# Editing a minibinder against a flavin reductase like domain-containing protein

The starting design is a 71-residue minibinder that lays two helices across its target, a flavin reductase like domain-containing protein.

Target sequence: MSQFATGVTVITTIDDQGEPHAMTANSFTSVCLDPPTVLVCVGHSTHTFGFLEKVGRFGVNILGQDQEAVGAYFALRPEAREGGVDYSYSVSGNGLPVLENSMVFMSCEVIGAHVYGDHTVYLGEVKEVRQNEHAVKPLMFFRSRWYHPDGG

Starting binder: HSSEEEERLRELFREQNRENQEIARLLAEAFKAEQAGGDDEEVDELYARGMERVMASEEEFYEALREVLFG

The predicted pose of the binder on its target:
Amino acid sequence: MSQFATGVTVITTIDDQGEPHAMTANSFTSVCLDPPTVLVCVGHSTHTFGFLEKVGRFGVNILGQDQEAVGAYFALRPEAREGGVDYSYSVSGNGLPVLENSMVFMSCEVIGAHVYGDHTVYLGEVKEVRQNEHAVKPLMFFRSRWYHPDGG
Amino acid sequence: HSSEEEERLRELFREQNRENQEIARLLAEAFKAEQAGGDDEEVDELYARGMERVMASEEEFYEALREVLFG
């Protein structure tokens, strides 16, 4: 329990046009260290579900305590999102969108999916971890493996 | 955004984090049972318990979020 993130989690992927797409995740957890594996639940009514089914990879962005407005913005459906929230994207080494100023970014590849009702549980293998050196760390994740995969 | 709205958002996300930690425990249990070669029906039931909590938590979160932003 103390090994899980306490920040707001935003999932990033790529839409049908190759543009960034983001959604705040209501559930996210680490389930395995070797290989480093995470789990996220995505509702079938979201645009993110459709994009993940096609793209098969996603970014996990752990936001800082002062980024709740960004988290609330991406919790809304895209058509309800209004201006006035300050955010920007950059691009990871494998082309996934990264929310700038996030405390932690993880690049994940989908390795499994479990359908339960109108949600799918995606299992993602973590391929890259970036940590903002200026961010306040809320908690440690799996000793050094989250911050130092295989080289810890 | 007002300072009152910001504080309400902080409270909302703190509660969501607490719920997410509880959900994480349930789903991690399901994953561990699956990796240990558990019976398919037992593994499915463990995932279902976690997912019931996810869906209930989602409904509560979005209702509270709309109230903070638009209420």

Binder residues L27, F31, Y47 and M51 rest on the target's strands, while L9, F13, F61 and L65 meet a target helix around A72 and A75. All structures and changes in binding described here are computed predictions, not measurements.

Round 1. The edit is R10K+M51H. Binder R10 lies against target E68, and binder M51 sits among target C41, Y116, H119 and V121. The result is a large predicted loss, with no reliable placement of the binder. Polar histidine may suit that largely nonpolar site poorly, though the lysine could also contribute.

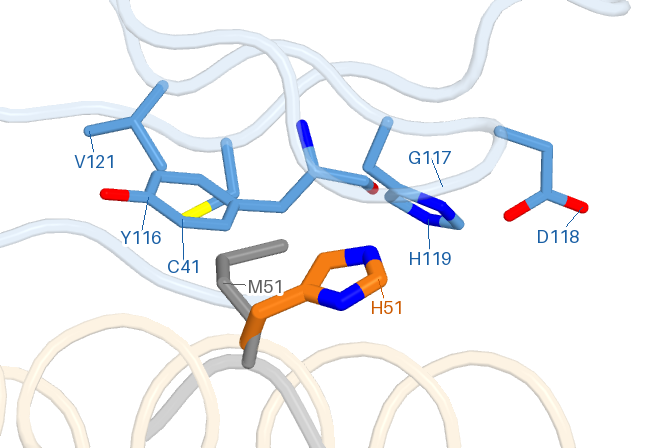
M51H beside target C41, Y116, H119 and V121, with the old side chain gray, the new one orange and target residues blue. In every panel, a dashed line is a polar contact in that particular model; the text follows the consensus of the predictions, so the two can differ.

Round 2. I23L+L27V changes two residues on the binder's first helix: I23 grazes target S27, and L27 leans on target L39. The modelled interaction gets much weaker, and the binder's position becomes uncertain. Valine may be too short to reach L39, but its effect cannot be separated from that of I23L.

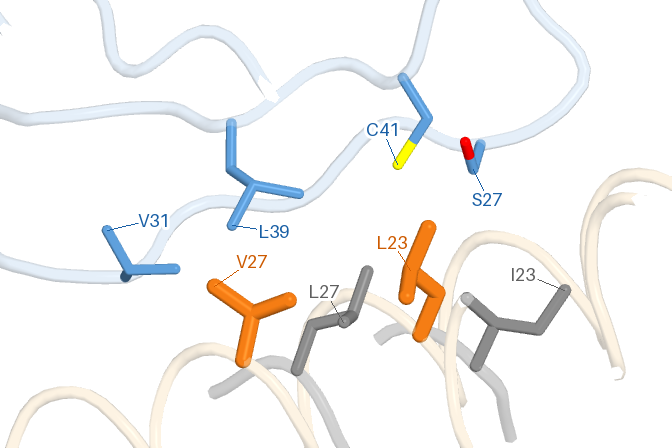
I23L+L27V with target S27, V31, L39 and C41.

Round 3. A24Q+F70N replaces an alanine against target T29 and a phenylalanine against target L76. Predicted binding is essentially unchanged, so the starting design stays. Binder Q24 keeps the T29 contact and hydrogen bonds to the backbone of target F28, and binder F31 picks up target T37, but N70 finds no lasting partner. These changes may cancel out.

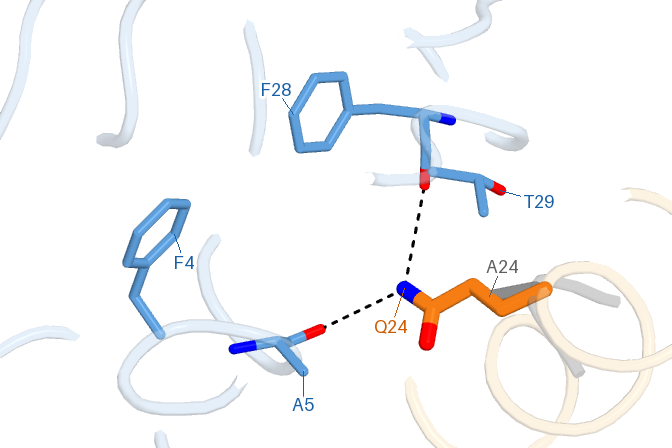
A24Q with target F4, A5, F28 and T29.

Round 4. M51K alone swaps the methionine that touches target C41, Y116, H119 and V121. A large predicted loss follows, and no convincing complex forms. The likely cause is the cost of burying a charge among side chains that offer no opposite charge.

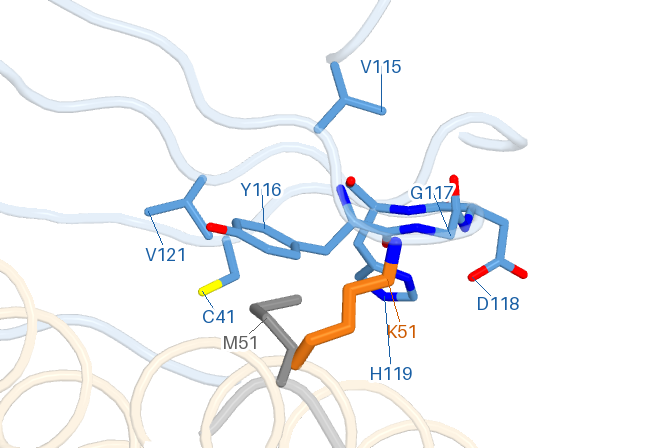
M51K with target C41, Y116, H119 and V121.

Round 5. In N20D+L27F, the outgoing asparagine hydrogen bonds to the backbone of target F28, and the leucine touches target L39. This is a predicted gain, and the variant becomes the best design so far. Binder F27 spans target L39, C41 and V121, while D20 loses the hydrogen bond and only brushes target N26. Binder F31 and A48 also gain contacts with target T37 and Y116, respectively. The ring's wider hydrophobic coverage is a plausible explanation, although neither edit is tested alone.

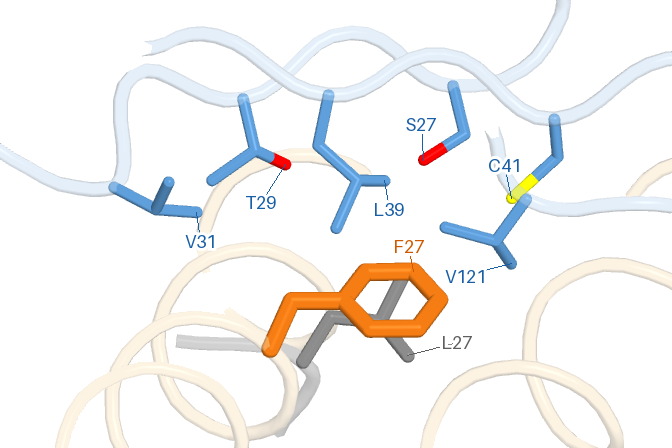
L27F with target L39, C41 and V121.

Round 6. D44L puts leucine in place of an aspartate that just reaches target H114. Against the best design so far, the modelled interaction gets far weaker, leaving no dependable binding arrangement. So faint an original contact does not explain a loss this large.

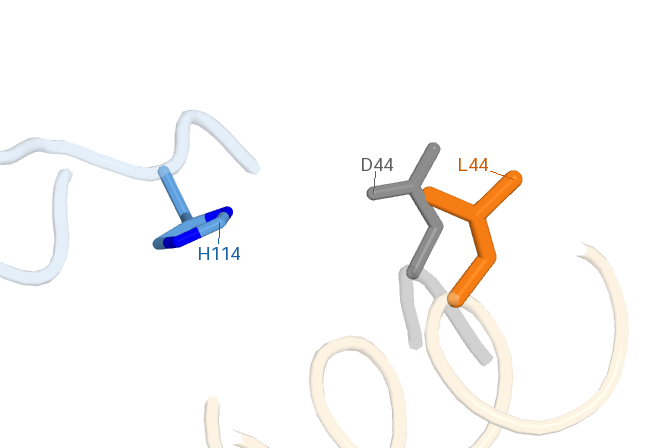
D44L with target H114.

Round 7. N17L+F27N exchanges an asparagine lightly touching target T6 and G7, along with the ring covering target L39, C41 and V121. The predicted loss is large, and the binder has no clear seat. A small polar amide probably cannot replace the ring on that hydrophobic patch, though N17L may share the blame.

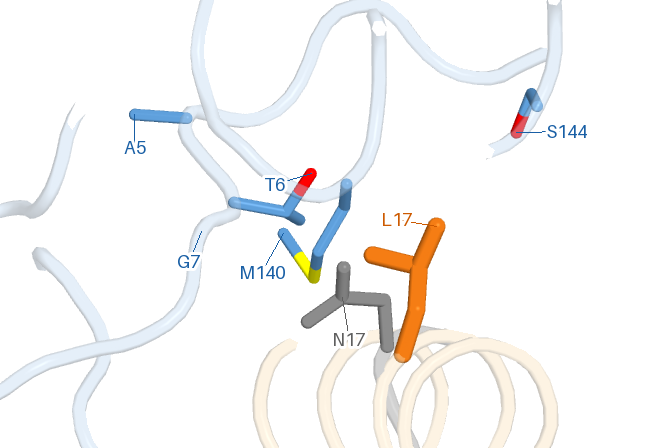
N17L with target A5, T6, G7, M140 and S144.

Round 8. A24L enlarges an alanine that now only skims target T29. The modelled interaction gets weaker. Leucine lies against both T29 and W146 of the target, so the contacts offer no obvious reason for the loss. Touching more of the target does not guarantee a better prediction.

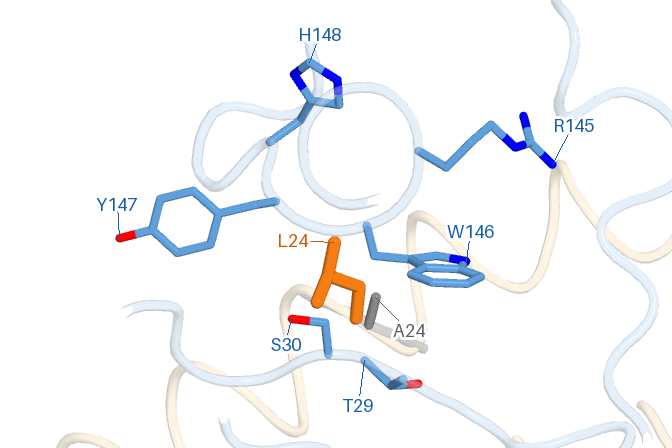
A24L with target T29, S30, R145 and W146.

Round 9. L9M+F31Y alters a leucine resting on target E68 and A72 and a phenylalanine surrounded by target V31, C32, T37 and L123. The pair brings a large predicted loss, with no trustworthy fit. Tyrosine's hydroxyl may be hard to accommodate in that mostly nonpolar site, but the methionine's part is unknown.

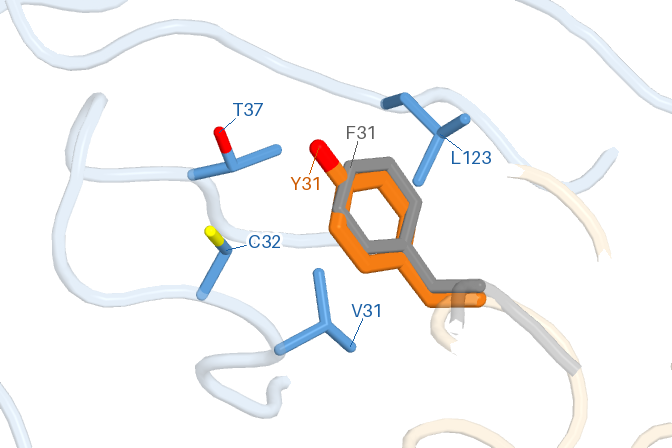
F31Y with target V31, C32, T37 and L123.

Round 10. E34R+M51R introduces two arginines. Binder E34 hydrogen bonds to target H114, and binder M51 now contacts target Y116, H119 and V121. The modelled interaction weakens sharply, and the complex is poorly defined. A buried charge at position 51 would echo round 4, and losing the glutamate's hydrogen bond could add to the cost.

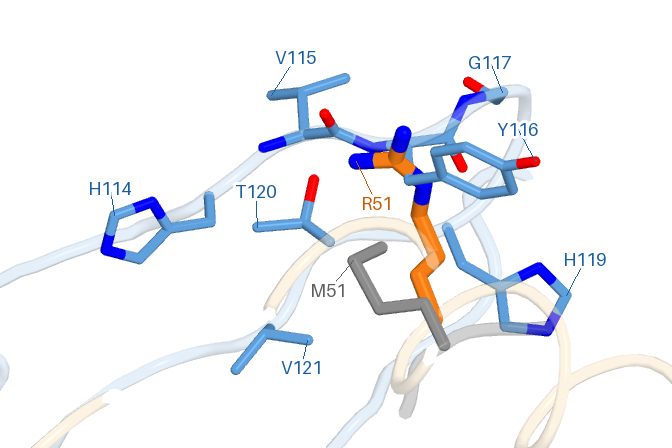
M51R with target H114, Y116, H119 and V121.

Round 11. F27Y+Y62F adds a hydroxyl to the ring on target L39, C41 and V121, and removes one from a ring at the edge of target A75. The outcome is a large predicted loss, without a credible bound structure. Burying a hydroxyl at binder position 27 may be costly, although Y62F cannot be ruled out.

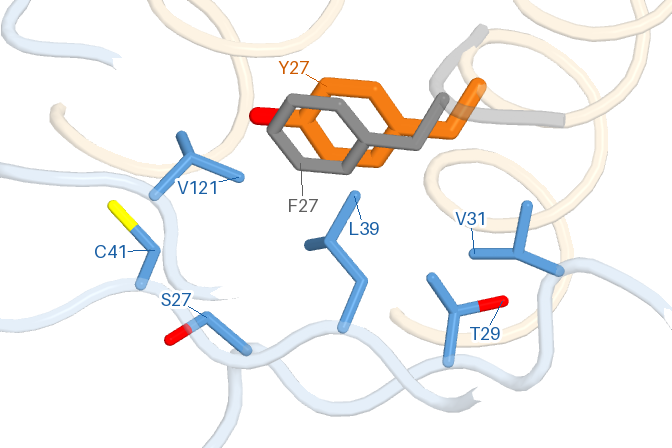
F27Y with target L39, C41 and V121.

Round 12. Y47F takes the hydroxyl off a tyrosine lying against target H114. This gives a predicted loss. The phenylalanine contacts target Y116 instead, suggesting that the hydroxyl helps hold the ring in a more favorable place beside the histidine.

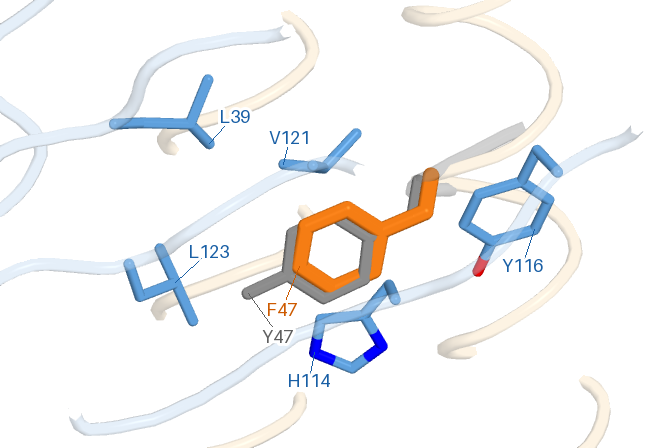
Y47F with target H114, Y116 and V121.

Round 13. D44E+A48F lengthens the aspartate that brushes target H114 and enlarges the alanine on target Y116. The modelled interaction comes out weaker. Binder E44 makes a backbone hydrogen bond with Y116, and binder F48 rests on the same tyrosine. Those contacts look reasonable and leave the loss unexplained.

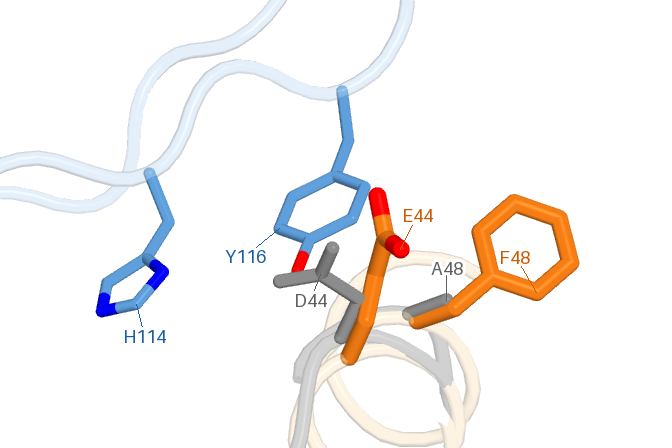
D44E+A48F with target H114 and Y116.

Round 14. L9F+E58G replaces the leucine on target E68 and A72, plus a glutamate that touches target N26 and hydrogen bonds to target H119. There is a large predicted loss, and the binder cannot be placed with confidence. Glycine removes the hydrogen bonding side chain and tends to loosen helices, while phenylalanine might crowd the target helix. Either could be responsible.

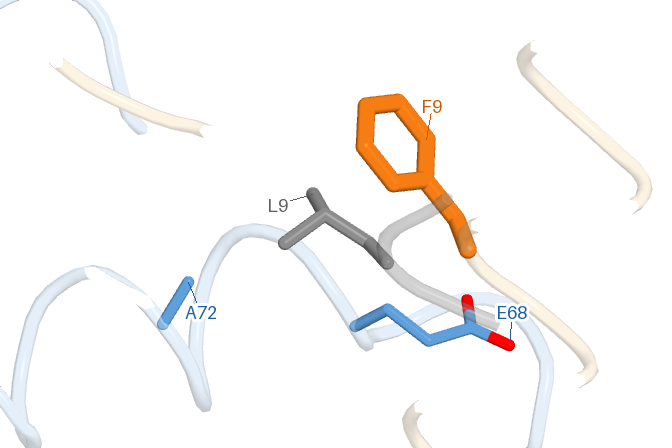
L9F with target E68 and A72.

Round 15. M51V puts a short, branched side chain where methionine meets target Y116, H119 and V121. The modelled interaction gets much stronger, and the edit joins N20D+L27F in the best design so far. Valine contacts target C41, Y116 and H119. Elsewhere, binder D20 settles onto target N26, and binder Y62 onto target L76. Unlike histidine, lysine and arginine, valine keeps this site nonpolar, and its compactness may let the helices sit closer to the target.

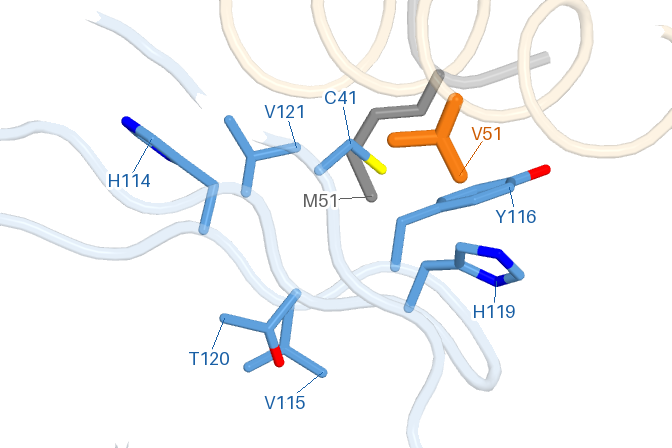
M51V with target C41, Y116, H119 and V121.

Round 16. R10H+A28R changes an arginine that forms a salt bridge with target E68 and an alanine that scarcely reaches target V31. The result is a predicted gain, and both edits are kept. Binder H10 stays against E68 and hydrogen bonds to it. Binder R28 stretches over target T29 and V31 and hydrogen bonds to the backbone of target S30. That added reach may outweigh repulsion from nearby target R145, but the gain can only be assigned to the pair.

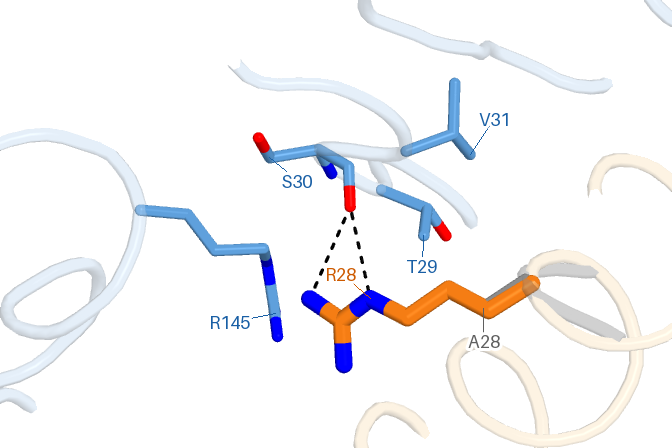
A28R with target T29, S30, V31 and R145.

The best design overall carries R10H+N20D+L27F+A28R+M51V. It shows a large predicted gain over the start, and its interface is modelled with confidence.

Final binder: HSSEEEERLHELFREQNREDQEIARLFREAFKAEQAGGDDEEVDELYARGVERVMASEEEFYEALREVLFG

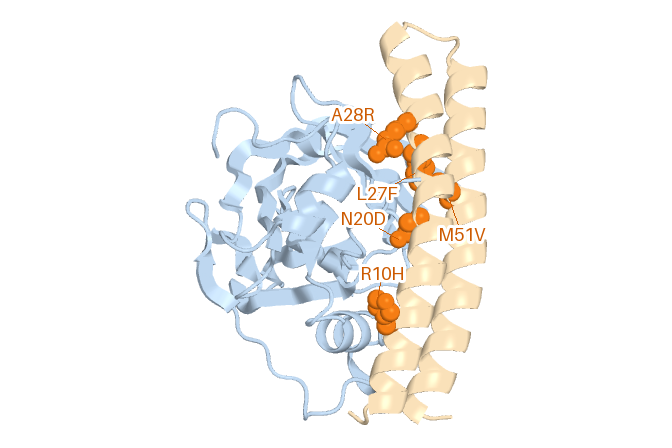
The whole final complex, with the target pale blue, the binder pale orange and side chains that differ from the start as orange spheres.

For this target, the predictions favor a hydrophobic core over the strands. Binder position 51 gives the clearest lesson: compact, nonpolar valine suits the site by target C41, Y116 and H119. Phenylalanine is favored at binder positions 27 and 31, covering target L39, C41 and V121 and target V31, C32, T37 and L123, respectively, though that evidence comes from paired edits. Binder L9, F13 and L65 supply further nonpolar contact around target A72.

Around this core, the predictions favor side chains that can hydrogen bond. The final model pairs binder H10 with target E68, binder R28 with the backbone of target S30, and binder E34 and E58 with target H114 and H119. Tyrosine is preferred to phenylalanine at binder position 47.

The predictions argue most directly against a positive charge at binder position 51 and against leucine at 24 or 44. With less certainty, they also discourage polar groups at 27 and 31, a smaller side chain at 27, a bulky ring at 48 and glycine at 58.